Nanobody design against a Sphingomonas SH3 domain protein

The nanobody covers a largely hydrophobic strand surface and its flanking loops on a bacterial dipeptidyl-peptidase SH3 domain-containing protein from Sphingomonas. All structures and binding outcomes here are computed predictions, not measurements.

Target, possibly one domain of the full protein: MRLAEYVFAPHYAAPMPRKLLSAAVMTETRQADSGTVAQLAAGDAFDVLDVTGGVAWGIATGSGLVGYLPAKALGLPG

Starting nanobody: QVQLVESGGGLVQAGGSLRLSCAASGSTISDYIMGWYRQAPGKQRELVAAILTSGGIYYADSVKGRFTLSRDNAKNTVYLQMNSLKPEDTAVYYCNVQSDGKYWGQGTQVTVSS

Here is the predicted structure of the unmutated complex.
């Protein structure tokens, strides 16, 4: 058994549940002009898994679809 | 461009185990979000597990405690160890990289018989 493997074992990441503050387009990549995954409305639920560079990645819980939103649409820093 | 090759799928009995591999080329996978998705016939593709850029790992509730995601940076490969398999785990499993584009493997079939 290698101690280094256990020391570097990844930790669990819990989704951060949010609701949209405003309508937004969920996109296929972090580029805002990439393909549309879904149109989301204010109040729609979104589980955030990652926020980088003002862009959130996660799951629209109403549909189960995965994609990107502007972090500001979720009330997150952007 | 990033290329992804999934392997390790097959037919197993309920309660059995499989280990899926996703070998990547064209980019270093530790820089990106890497995910496993699955799609059963007639259902939409769902996120099963993902390793985030932070190093944290997300698991869908349906697989927590049974599936383990790991990464071998030297081999540029991500693994999904699937234990205590159930018939409802039957699906095509896809590896995905989230970078400046969206890259998918071709999928590997997992079939769990009762």
């Amino acid at each position: 058994m290698r101690l280094a493997e256990y020391v570097f074992a990844p930790h669990y990441a819990a989704p951060m549940p949010r609701k949209l503050l405003s309508a937004a387009v969920m996109t296929e990549t972090r580029q805002a002009d990439s393909g549309t995954v879904a149109q989301l409305a204010a109040g729609d639920a979104f589980d955030v898994l990652d926020v980088t560079g003002g862009v959130a990645w996660g799951i629209a819980t109403g549909s189960g679809l995965v994609g990107y939103l502007p972090a500001k649409a979720l009330g997150l820093p952007g | 461009q990033v290329q992804l090759v999934e392997s390790g799928g097959g037919l197993v009995q309920a309660g059995g185990s499989l280990r899926l591999s996703c070998a990547a080329s064209g980019s270093t996978i530790s820089d990106y979000i890497m995910g496993w998705y699955r799609q059963a016939p007639g259902k939409q593709r769902e996120l099963v597990a993902a390793i985030l850029t932070s190093g944290g790992i997300y698991y869908a509730d349906s697989v927590k405690g049974r599936f383990t995601l790991s990464r071998d940076n030297a081999k540029n490969t991500v693994y999904l160890q699937m234990n205590s398999l159930k018939p409802e785990d039957t699906a095509v499993y896809y590896c995905n990289v989230q970078s400046d584009g969206k890259y998918w493997g071709q999928g590997t079939q997992v079939t769990v018989s009762s």

Numbering is sequential along each chain and follows no antibody scheme. On the target's strands, L49, W57, I59 and V66 meet binder I33, Y37, A50, L52 and Y58. The backbone of binder I57, in CDR2, pairs with the target loop at H11 and A13, while CDR3 lies beside target E28, T29 and Y68. Each mutant is made from and compared with the reference, the best design so far.

1. A50R+Y58N is expected to reduce affinity sharply. In the reference, these CDR2 residues cover hydrophobic surface: A50 rests on target W57, and Y58 on target P15, L49 and I59. The mutant cannot be placed reliably on the target. Burying a long, charged side chain and removing an aromatic ring could each be responsible.

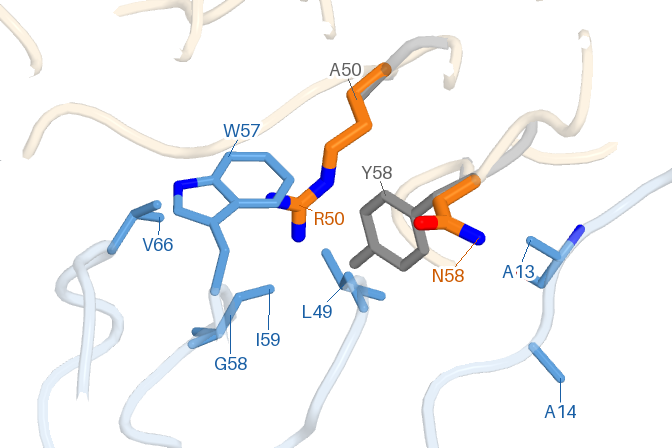
A50R+Y58N laid onto the reference pose near target L49, W57 and I59, with old side chains gray, new ones orange and target residues blue. These views use one predicted model apiece and draw its polar contacts as dashes; some don't hold up in repeat predictions, and the text doesn't count them.

2. G55S leaves predicted binding about unchanged and is not kept. The CDR2 glycine grazes target H11, whereas serine makes no lasting contact. Binder T53 gains a hydrogen bond to target T52, without evident benefit.

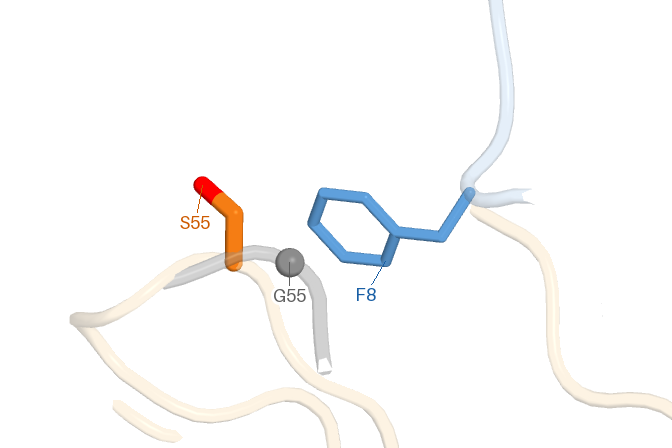
G55S, shown with target F8.

3. A50L is a far poorer predicted binder. Alanine sits against target W57, but with leucine no dependable binding arrangement emerges. Since leucine is also hydrophobic, the likely problem is size: there seems to be little room beside the indole ring.

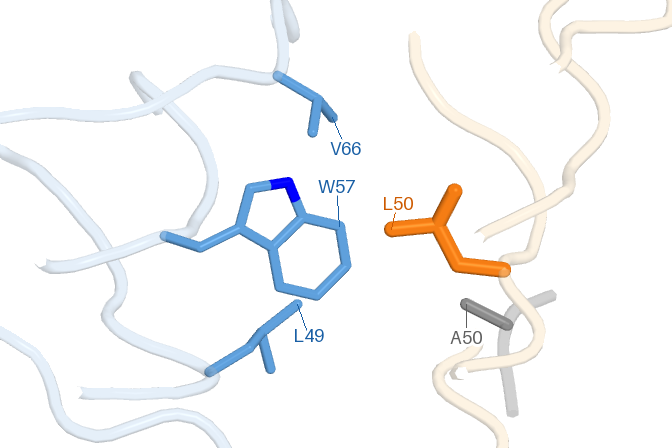
A50L beside target L49, W57 and V66.

4. T28S+G101S has essentially no predicted effect, so the reference stands. Neither threonine nor serine at CDR1 position 28 steadily engages the target, and CDR3 position 101 only brushes target T29 before and after.

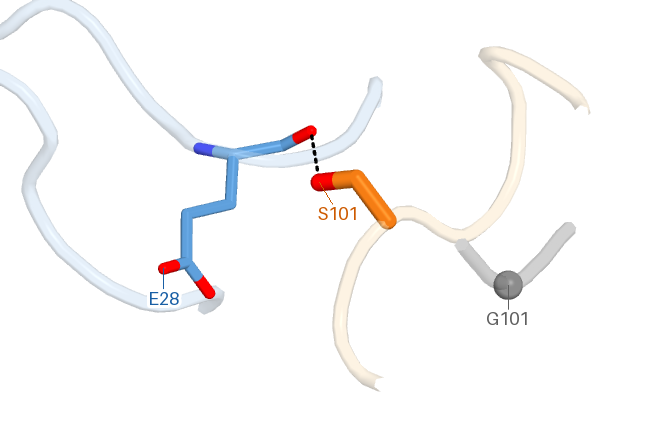
G101S near target E28, with the old binder laid onto the new pose.

5. For G56T+D100L, the predicted effect is negative. In the reference, CDR2 G56 lightly touches target H11 and A13, and CDR3 D100 skims target T29. The mutant's placement is uncertain. A branched threonine might disturb the neighboring backbone pairing, or leucine might suit the polar edge poorly, but the two effects cannot be separated.

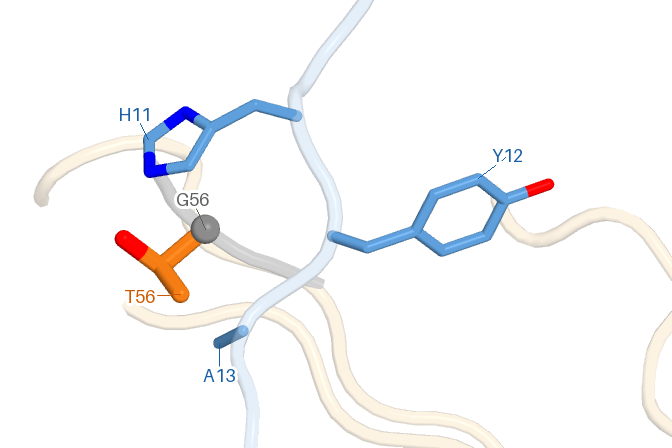
G56T laid onto the reference pose beside target H11, Y12 and A13.

6. Y58E greatly reduces predicted binding. The tyrosine covers target P15, L49 and I59, and with glutamate the complex has no well-defined arrangement. This nonpolar patch probably favors a broad ring and offers little to compensate for burying a carboxylate.

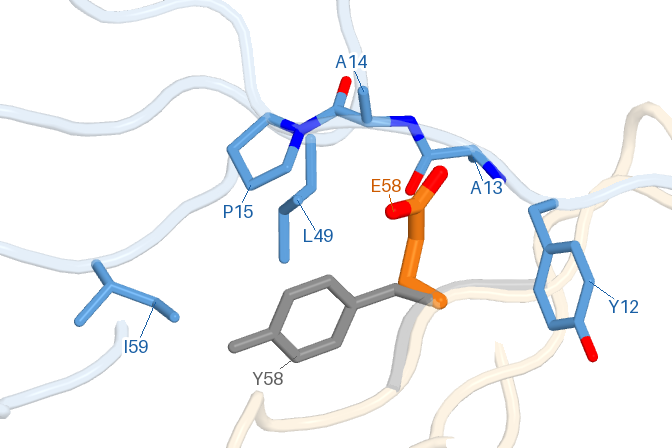
Y58E laid onto the reference pose near target P15, L49 and I59.

7. M34T+G56R is expected to enhance affinity and becomes the reference. Where glycine hardly reaches target H11 and A13, R56 packs against both, and binder framework residue L47 gains contact with target W57. CDR1 position 34 has no steady target contact in either form. Arginine's long side chain plausibly helps by covering the loop, although an indirect contribution from T34 is also possible.

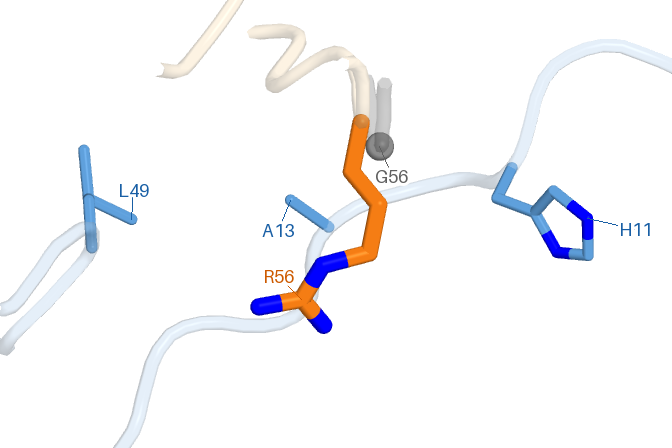
G56R with target H11, A13 and L49.

8. Q98W+D100H is a poorer predicted binder. In CDR3, Q98 gives up its hydrogen bond to target Y68 for tryptophan packing on target W57 and V66, while H100 only skirts target T29, R30 and Q31. Binder L47 moves from target W57 to I59, binder L52 leaves target L49, and binder T53 loses its hydrogen bond to target D50. The added bulk may gain local contact at the expense of the CDR2 fit.

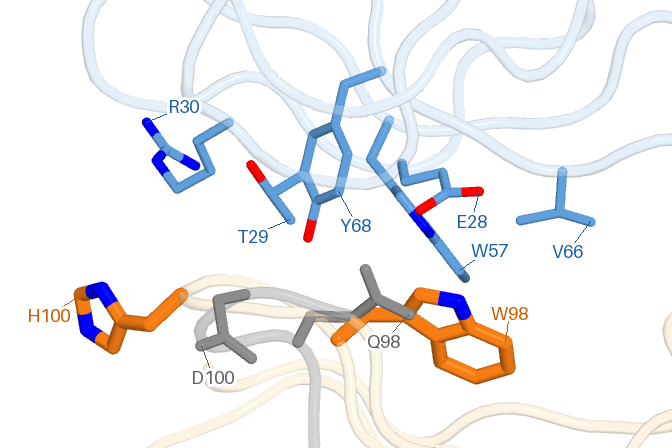
Q98W+D100H among target T29, R30, W57, V66 and Y68.

9. With G101R, predicted binding is improved, and the change is carried forward. Arginine, like glycine, merely grazes target T29. Binder Q98 switches its hydrogen bond from target Y68 to the backbone of target E28, while binder I33 and T53 lose packing on target D50. A CDR3 adjustment or attraction toward the acidic E28 might explain the gain, but no salt bridge appears.

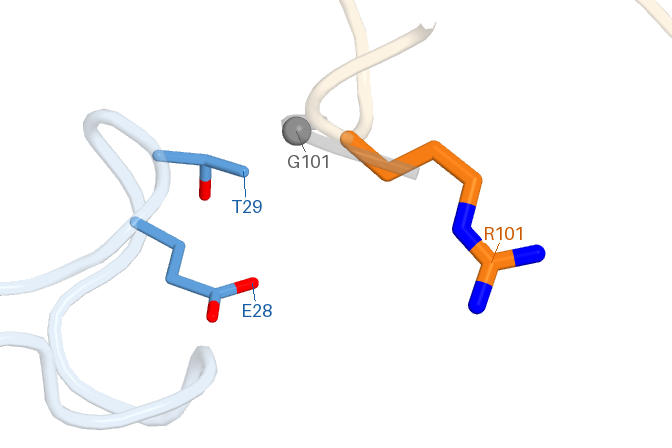
G101R near target E28 and T29.

10. A50V+Y58W has a strongly negative predicted effect. Valine still meets target W57, and tryptophan still covers target P15, L49 and I59. However, the binder shifts, and its R56 loses a hydrogen bond to the backbone of target Y12. The larger side chains apparently keep their partners but fit them less well.

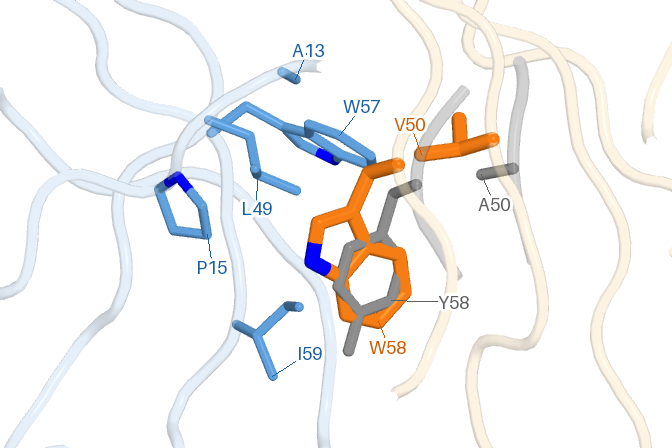
A50V+Y58W with target P15, L49, W57 and I59.

11. A50V+S99N is expected to reduce affinity substantially. V50 stays on target W57, and CDR3 position 99 extends its faint contact from target T29 to R30 and Y68. Binder Q98 loses its bond to the target E28 backbone and meets target W57, while binder L47 gains contact with target I59. Valine is never tested alone, but the pattern across mutants points to crowding at position 50.

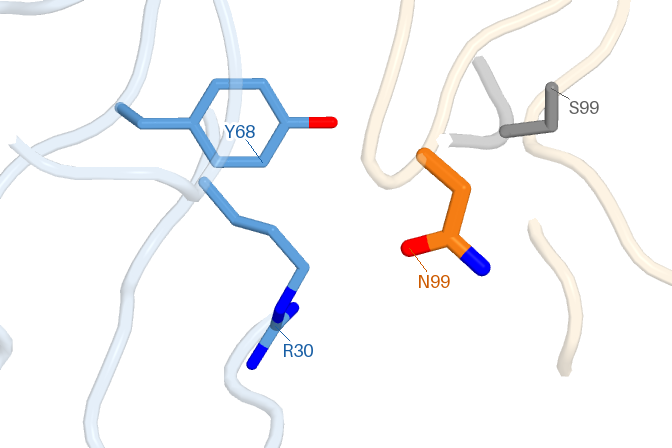
S99N near target R30 and Y68, with the old binder laid onto the new pose.

12. With R56G+D100N, predicted binding is roughly unchanged, and the reference is retained. Glycine gives up arginine's packing on target A13 and its bond to the target Y12 backbone, while N100 remains peripheral. Binder I33 and T53 regain packing on target D50, and the T53 backbone hydrogen-bonds to it. These gains may offset the loss, and R56 appears dispensable in this combination.

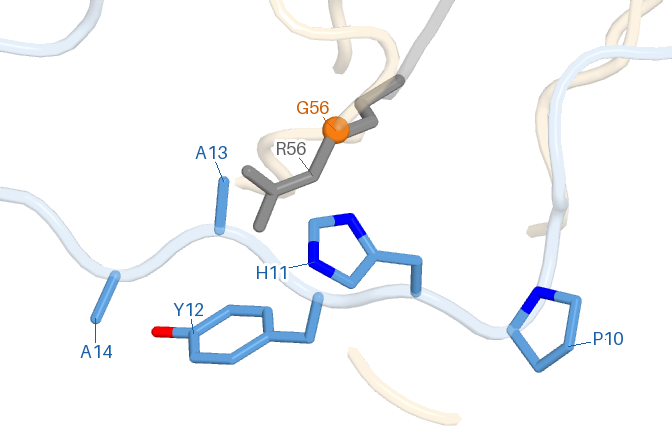
R56G beside the target segment from P10 to A14.

13. T28S+K102P is a better predicted binder and becomes the reference. In CDR3, lysine's packing against target E28 gives way to a light proline contact with target E28 and T29. Position 28 still has no steady partner. Binder I33 and T53 regain packing on target D50, which also accepts a hydrogen bond from the T53 backbone. Proline may usefully restrain CDR3, but this pair does not isolate its effect.

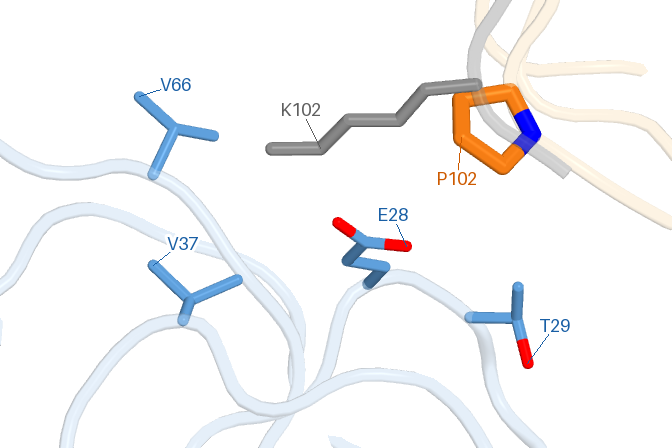
K102P with target E28, T29, V37 and V66.

14. L52M reduces predicted binding. This CDR2 leucine nestles against target L49, D50 and W57, whereas methionine retains only D50. Neighboring binder T53 also loses its packing and hydrogen bonds with target D50. Leucine's branched shape probably fills the site better and helps position T53.

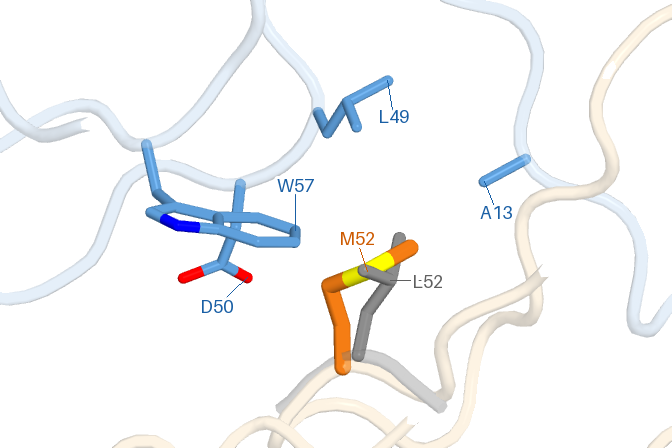
L52M among target A13, L49, D50 and W57.

15. For L52D, the predicted effect is strongly negative. Leucine's fit against target L49, D50 and W57 is replaced by a complex too uncertain to interpret. Aspartate would remove hydrophobic surface and put a negative charge beside target D50, both plausible penalties.

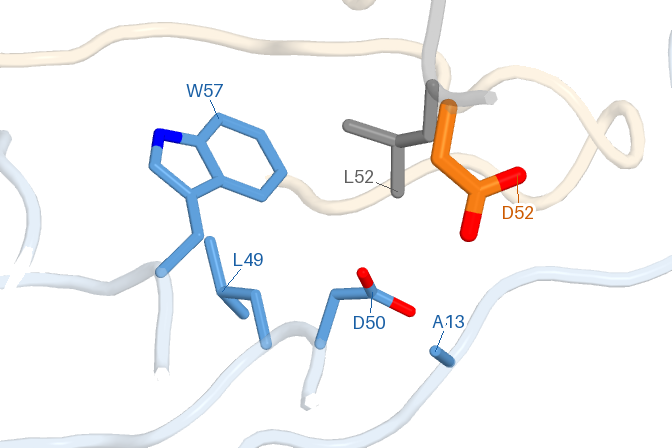
L52D with target A13, L49, D50 and W57.

16. S28T is expected to reduce affinity, so serine stays. Neither residue holds a steady target contact, leaving the result unexplained by the interface. The reversal suggests that S28 contributes in this background, even though T28S+G101S is neutral in the starting one.

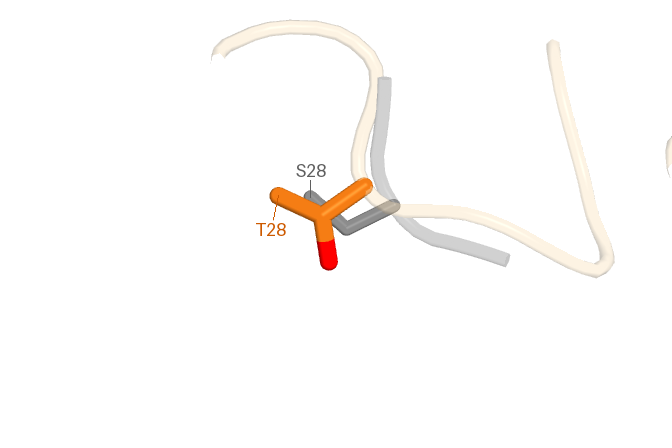
S28T, with no target residue close enough to be drawn.

The best design is mutant 13, which carries T28S+M34T+G56R+G101R+K102P. It is a far better predicted binder than the starting nanobody, although confidence in its modelled interface is only moderate.

Final nanobody: QVQLVESGGGLVQAGGSLRLSCAASGSSISDYITGWYRQAPGKQRELVAAILTSGRIYYADSVKGRFTLSRDNAKNTVYLQMNSLKPEDTAVYYCNVQSDRPYWGQGTQVTVSS

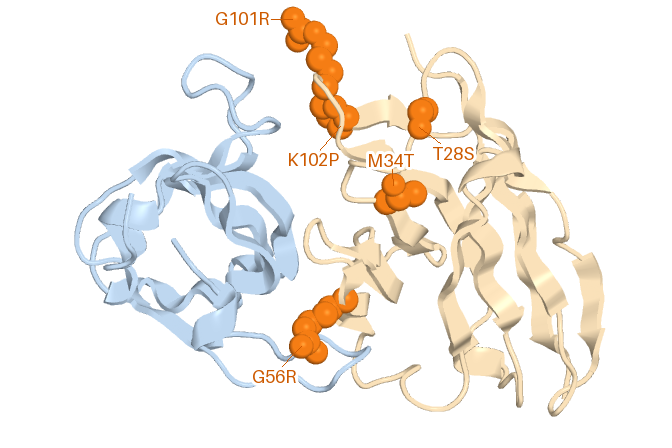
The final complex, with the target pale blue, the binder pale orange and side chains that differ from the start as orange spheres.

The predictions favor a closely fitted CDR2: a small alanine at 50 against target W57, a branched leucine at 52 against target L49, D50 and W57, and tyrosine at 58 over target P15, L49 and I59. Binder I33, Y37, L47 and Y59 extend this packing. The best design also has hydrogen bonds from binder T53 to target D50 and T52, from the binder I57 backbone to target H11 and A13, from binder Q44 to the target S63 backbone, and from binder Q98 to target Y68 and the E28 backbone.

Predicted gains come from around this core. R101 helps as a single change and S28 helps in the final background, while T34, R56 and P102 enter only through paired changes. The predictions argue against enlarging position 50, placing acidic residues at 52 or 58, or exchanging L52 for methionine. Tryptophan at 58 or 98 also looks unpromising, though each is tested only alongside another change.